# Fitting a nanobody to a DUF4286 protein

How can a binder cover an oily patch while satisfying the charged side chains and backbone groups around it? That is the problem posed by this site on a DUF4286 domain-containing protein from Porphyromonas macacae. Every structure and outcome here is a computer prediction, with no laboratory measurement behind it.

Target sequence: MILYNTSFFIEKSLEQEFIDFYEKHLLSLIQAESLFEKFAMFRITTQHDPEMAGYALHLYVRNREILGEYIERIQPEFAEVLSKRFGERVLSFSTEMEQI

Starting nanobody: QVQLQESGGGSVQAGGSLTLSCAASGYSFRLRIYGWFRQAPGKENEGVAAILVLFNETTYADSVKGRFTISRDNAKDTVYLRMNSLKPEDTAIYYCASKSANPDAGDEYDYWGQGTQVTVSS

Folding the sequences together gives this model.
């Protein structure tokens, strides 16, 4: 089992717009694919900068071949749509983790 | 759009200390990487130190490790370069620059200050 985490950091003033954007656009892209064993979006609670909000999207995939399909085909679409809406006012980066 | 203004340059004797400031204005101070660069007469521009503001993650050129410290103040949207144990070889114009911290962004700094002179006499 592989966990692919994507963390998002955004200015607090844009937090609700980011949540709305996730629910309206990104969630449907994730749900349209049968790639994931499960997924969830989390608010990062240990980020204590009052001017920032942090979120983590957890995507659980069976193997690296399925993860490769997500990274090559779906994640670029997320990045493009996110960049069009928020520009440089959102920072994102991803971490691949393997279950031990 | 980001605007950067350096201050704190000046003249000091070898072994002395100076602190440079880079006041940033514009957007998303916390979401950027800030770098200090320097250019001595007749030499190429070189990177000195950098900070990813959100996580306070720092890197340094080998020539300044242990002597220089980069830091940030999120309340003032300001980055600092504390320079200790200064040498004549540190004489240069020092520039503040910034770039997006997103991994998909290029490695080039896209905003630059006008520079501040640091002169170290022996």
């Amino acid at each position: 089992m592989i966990l692919y985490n994507t963390s998002f950091f955004i200015e607090k003033s844009l937090e609700q717009e980011f949540i709305d954007f996730y629910e309206k656009h990104l969630l449907s892209l994730i749900q349209a694919e049968s790639l994931f064993e499960k997924f969830a979006m989390f608010r990062i609670t240990t980020q204590h900068d009052p001017e920032m909000a942090g979120y983590a999207l957890h995507l659980y995939v069976r193997n690296r071949e399925i993860l490769g399909e997500y990274i090559e085909r779906i994640q670029p679409e997320f990045a493009e749509v996110l960049s069009k809406r928020f520009g440089e006012r959102v920072l994102s980066f991803s971490t691949e983790m393997e279950q031990i | 759009q980001v605007q950067l203004q350096e201050s704190g340059g000046g003249s000091v004797q070898a072994g002395g200390s100076l602190t440079l400031s880079c006041a940033a204005s514009g957007y998303s101070f916390r979401l950027r990487i800030y770098g200090w660069f320097r250019q001595a007469p007749g030499k190429e521009n070189e990177g000195v130190a950098a900070i990813l503001v959100l996580f306070n993650e720092t890197t340094y050129a080998d020539s300044v490790k242990g002597r220089f410290t980069i830091s940030r103040d999120n309340a003032k949207d300001t980055v600092y370069l504390r320079m200790n144990s200064l040498k004549p070889e540190d004489t240069a114009i020092y520039y503040c620059a910034s770039k997006s911290a997103n991994p998909d962004a290029g490695d080039e700094y896209d905003y630059w200050g006008q520079g501040t002179q640091v002169t170290v006499s022996s």

Numbering runs sequentially along each chain, without an antibody scheme. The starting design is the current lead until a mutant replaces it.

## 1. R30K, N102F, P103T

What happens with R30K in CDR1 and N102F and P103T in CDR3?

Predicted binding is far weaker, with no reliable pose. In the lead, R30 forms a salt bridge with target D49, N102 hydrogen-bonds to the backbone of target V90 and S92, and P103 rests on target F93. Phenylalanine's side chain cannot make those hydrogen bonds, a plausible cost.

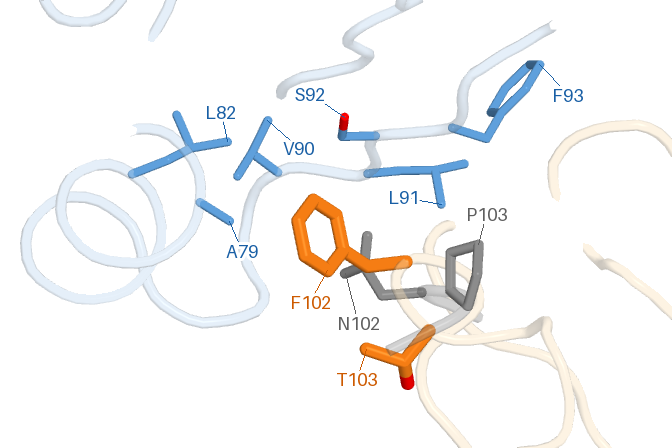
N102F and P103T near target V90, S92 and F93, with old side chains gray, new ones orange and target residues blue. Each close-up shows one of several predicted models, with close polar atoms joined by dashes; the text follows the consensus of the predictions, so the two can differ.

## 2. R30P, L54E, F55Y

How does R30P fare alongside L54E and F55Y in CDR2?

The mutant is predicted to bind far more weakly, and its placement is uncertain. Proline cannot form R30's salt bridge, and glutamate brings charge where L54 lies against target F9. Either could hurt, and the effect of F55Y cannot be separated.

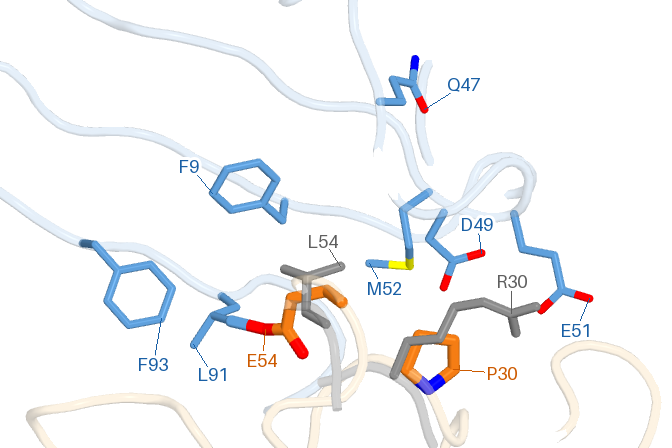
R30P and L54E with target F9, D49 and M52.

## 3. N102R, P103F

What do N102R and P103F do to CDR3?

Modelled binding becomes far weaker, without a dependable pose. Arginine can donate hydrogen bonds, but may be too long to meet the target backbone as asparagine does. Phenylalanine also removes proline's rigidity.

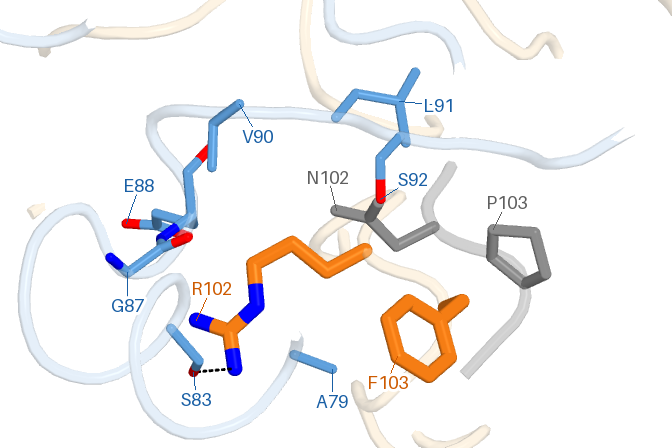
N102R and P103F near target V90, L91 and S92.

## 4. R30S, L31Y, D104S

How does the lead respond to R30S, L31Y and D104S?

This mutant is predicted to bind more tightly and becomes the current lead. S30 trades the salt bridge with target D49 for a hydrogen bond. Y31 keeps leucine's packing on target M52, R89, V90 and L91, reaches I10, and adds hydrogen bonds to E11 and the backbones of E11 and R89. Position 104 in CDR3 makes no lasting contact either way. Tyrosine's ring and hydroxyl seem well matched to this mixed surface, though the mutations are not tested separately.

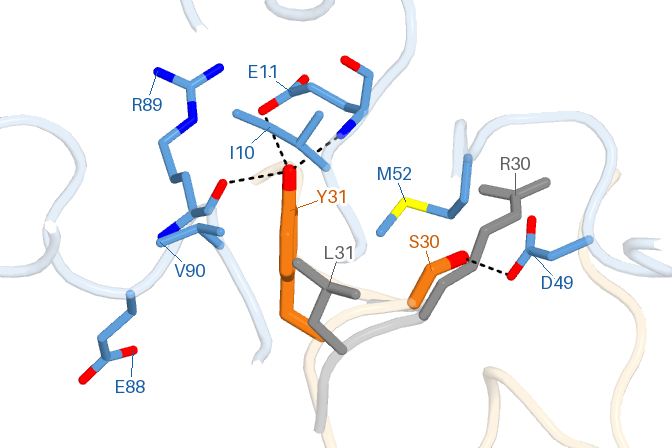
L31Y and R30S among target E11, D49, M52 and R89.

## 5. Y31P, R32N

What follows from Y31P and R32N in CDR1?

Far weaker binding is expected, and no convincing pose emerges. Proline lacks tyrosine's reach and hydroxyl, while neutral asparagine cannot keep R32's salt bridge with target E88.

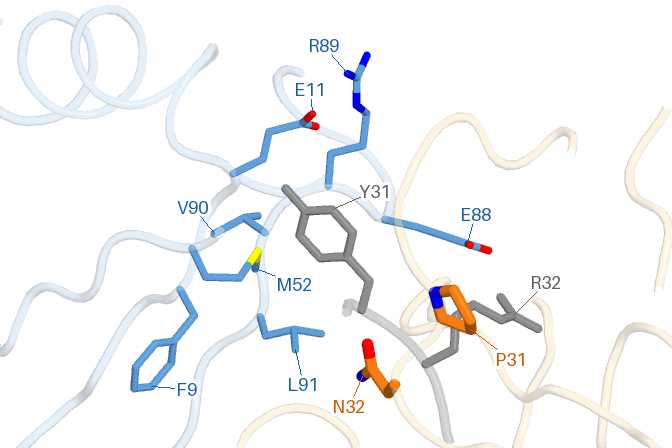
Y31P and R32N laid onto the earlier pose, near target E11, E88 and R89.

## 6. Y31I, N102L

What is the effect of Y31I with N102L?

The mutant is predicted to bind far more weakly. I31 still touches target R89, V90 and L91, and L102 touches L91, but both positions lose their hydrogen bonds. Binder L54 and A101 also lose contacts. Oily packing alone apparently cannot replace the polar anchors.

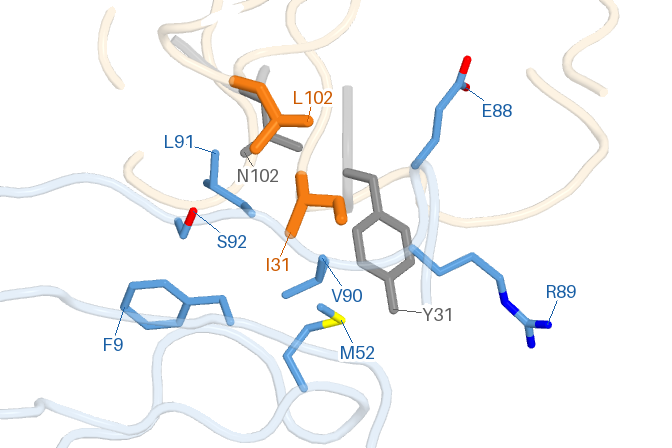
Y31I and N102L beside target R89, V90, L91 and S92.

## 7. S30R, N102S

How do S30R and N102S compare with the lead?

Predicted binding is weaker. R30 forms salt bridges with target D49 and E51, but S102 loses the backbone hydrogen bonds and only grazes target L91. Serine is probably too short, and the added salt bridges do not rescue the pair.

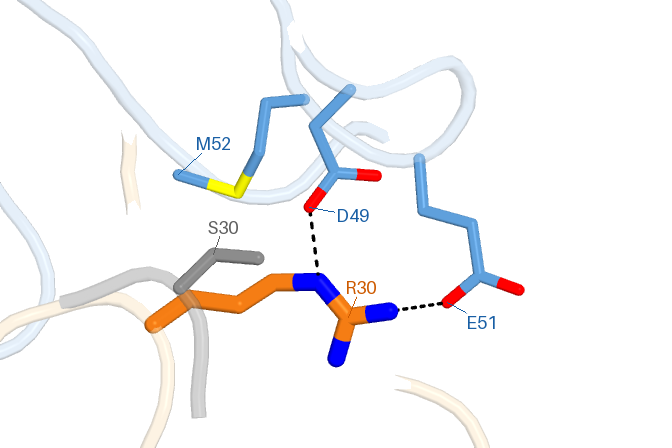
S30R with target D49, E51 and M52.

## 8. Y27W, F55Y, P103L

What comes of Y27W, F55Y and P103L, one in each CDR?

Computed binding is far weaker, with the pose unresolved. In the lead, Y27 lies against target R89, while F55 and P103 touch target F93. Tryptophan's bulk or the loss of proline's constraint could be responsible.

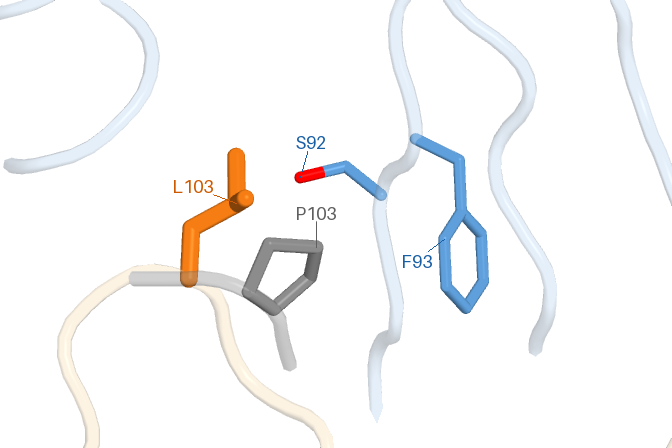
P103L laid onto the earlier pose, beside target S92 and F93.

## 9. Y31L, E108K

What happens when Y31L joins E108K in CDR3?

The pair is predicted to bind more weakly. L31 packs against target F9, M52, R89 and L91 but lacks tyrosine's hydrogen bonds, although binder S28 picks one up with target E11. Position 108 has no stable contact before or after, so the loss of tyrosine is the likelier cause.

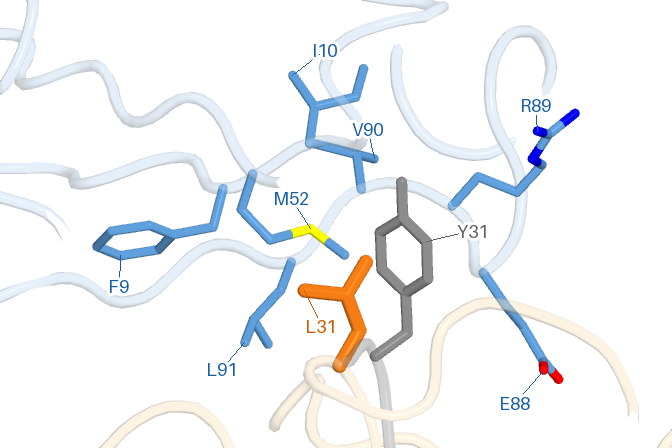
Y31L among target F9, M52, R89 and L91.

## 10. S30R, Y31K

How does CDR1 respond to S30R and Y31K?

Binding is predicted to be far weaker, and no trustworthy pose appears. Positive charges might seem suited to target E11, D49 and E51, but lysine probably cannot replace the ring's packing on target M52 and L91.

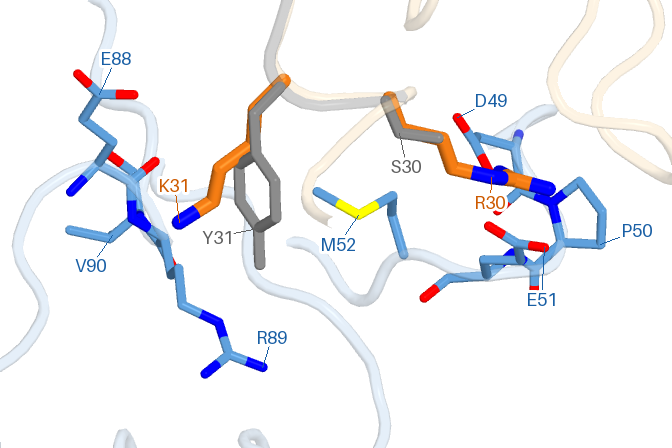
Y31K and S30R laid onto the earlier pose, near target D49, E51, M52 and R89.

## 11. L54F, N102F

What do L54F and N102F do together?

They give far weaker predicted binding and an uncertain pose. F102 cannot supply asparagine's hydrogen bonds, and F54 may crowd the space where leucine meets target F9 and M52.

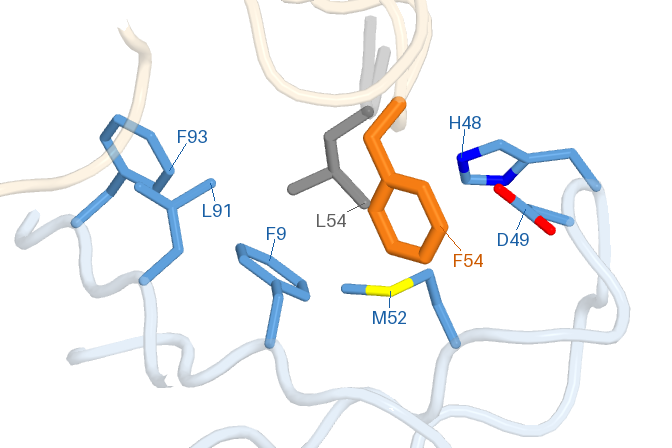
L54F near target F9, M52 and L91.

## 12. L54V, S100H

What results from L54V in CDR2 with S100H in CDR3?

The mutant is predicted to bind more tightly, so both mutations enter the current lead. V54 keeps target F9 and M52 and adds L91, suggesting that a compact side chain fits well. Where serine had no lasting contact, H100 packs against target E88 and hydrogen-bonds to its backbone. Framework R72 gains a hydrogen bond to the backbone of target H48, while binder A101 loosens from L91. Either mutation could account for the gain.

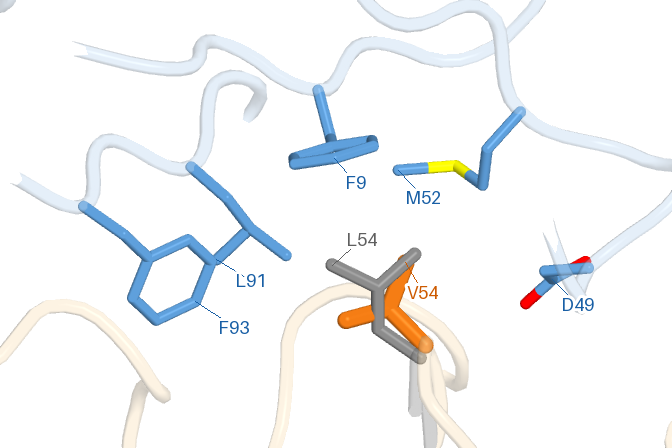
L54V among target F9, M52, L91 and F93.

## 13. Y31L, A101L

How does Y31L fare with A101L in CDR3?

Far weaker binding is predicted, with no settled pose. Leucine again removes Y31's hydroxyl. A101 only brushes target L91 and F93, but that need not mean there is room for more bulk.

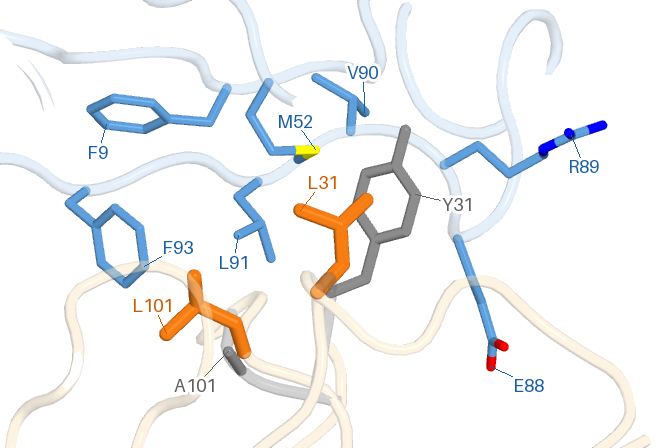
Y31L and A101L laid onto the earlier pose, near target R89, L91 and F93.

## 14. V54K, A101Y

What is the outcome of V54K and A101Y?

Modelled binding is far weaker, and the placement is unreliable. Lysine brings charge to valine's oily seat on target F9, M52 and L91, which is probably costly. Tyrosine may also overfill alanine's space.

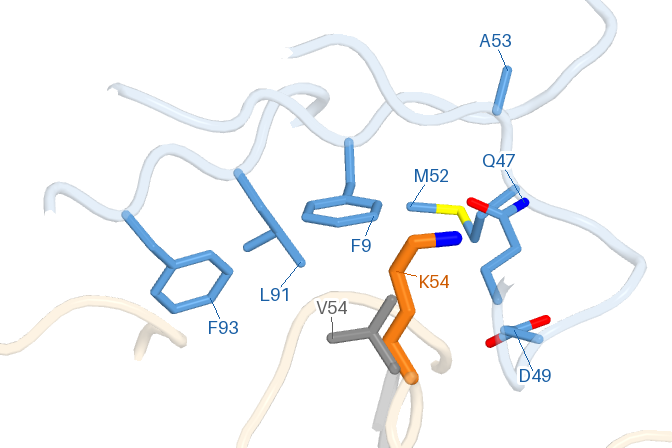
V54K laid onto the earlier pose, near target F9, M52 and L91.

## 15. Y31D, L52I

What happens with Y31D in CDR1 and L52I in CDR2?

The mutant is expected to bind far more weakly and has no clear pose. Aspartate removes the ring and may repel target E11. Binder L52 only skims target F93, so its replacement seems the smaller disturbance.

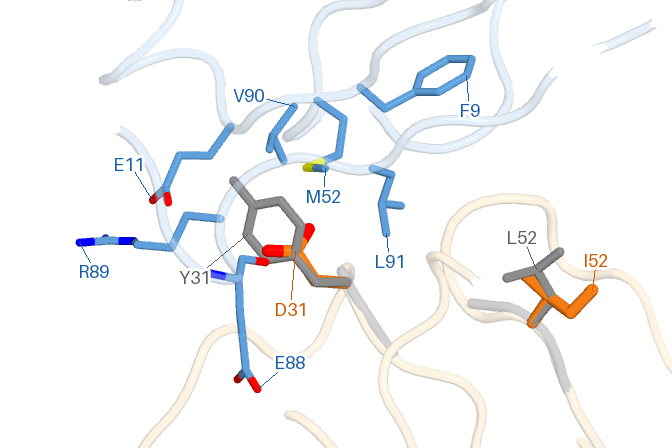
Y31D and L52I laid onto the earlier pose, near target E11, M52 and R89.

## 16. S28G, F55Y

What do S28G in CDR1 and F55Y in CDR2 bring?

Tighter binding is predicted, and this mutant becomes the current lead. Y55 keeps target F9 and F93 and also reaches H48, whose polar ring may suit tyrosine. Binder S30 gains a hydrogen bond to target E51, and A101 regains L91. Position 28 has no stable contact, though glycine could alter the loop's shape. F55Y also appears in mutants 2 and 8, so their other mutations probably explain those losses.

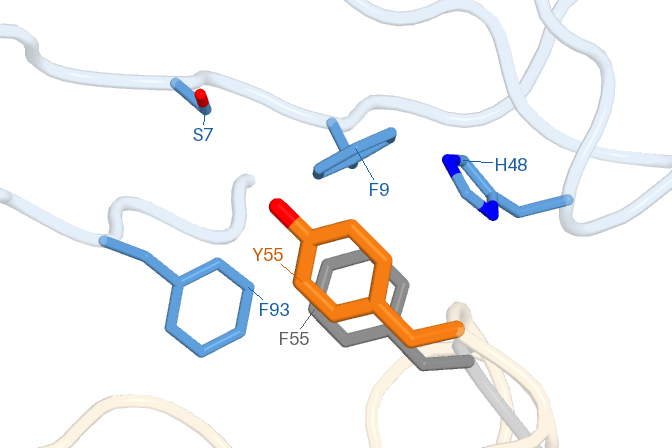
F55Y with target F9, H48 and F93.

## 17. Y27R, V53T

How do Y27R in CDR1 and V53T in CDR2 fare?

Predicted binding is far weaker, with no credible pose. Arginine replaces a ring lying on target R89 and may repel that residue. Binder V53 hardly meets target D49, so contacts say little about threonine's role.

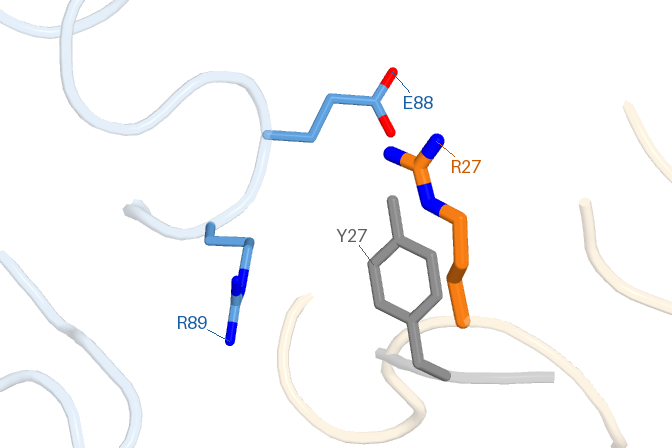
Y27R laid onto the earlier pose, beside target E88 and R89.

## What this target wants

Mutant 16 is the best overall, carrying S28G, R30S, L31Y, L54V, F55Y, S100H and D104S. It is predicted to bind far more tightly than the starting design, with a confidently modelled interface.

Final sequence: QVQLQESGGGSVQAGGSLTLSCAASGYGFSYRIYGWFRQAPGKENEGVAAILVVYNETTYADSVKGRFTISRDNAKDTVYLRMNSLKPEDTAIYYCASKHANPSAGDEYDYWGQGTQVTVSS

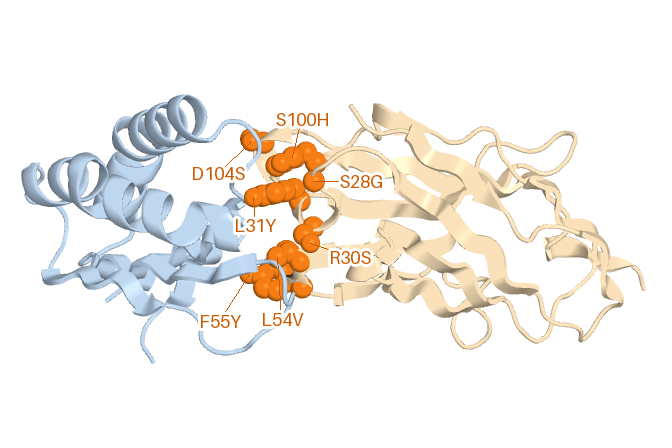
The final complex, with the target pale blue, the binder pale orange and side chains that differ from the start as orange spheres.

The predictions favor uncharged packing on target F9, M52, L91 and F93, supplied by binder Y31, L52, V54, Y55, A101 and P103. Hydrogen bonds surround this patch. Binder Y31 reaches target E11 and the R89 backbone, and N102 holds the backbone of V90 and S92. Every mutant replacing Y31 or N102 is predicted to bind more weakly, though each carries other mutations too.

At the rim, the predictions favor a small polar residue at binder position 30 for target D49 and E51, tyrosine at 27 against R89, and histidine at 100 against E88. Framework R72 and N74 add hydrogen bonds to target H48 and D49. The mutants argue against charge at binder positions 27, 31 and 54, bulk at 101, and replacing the proline at 103.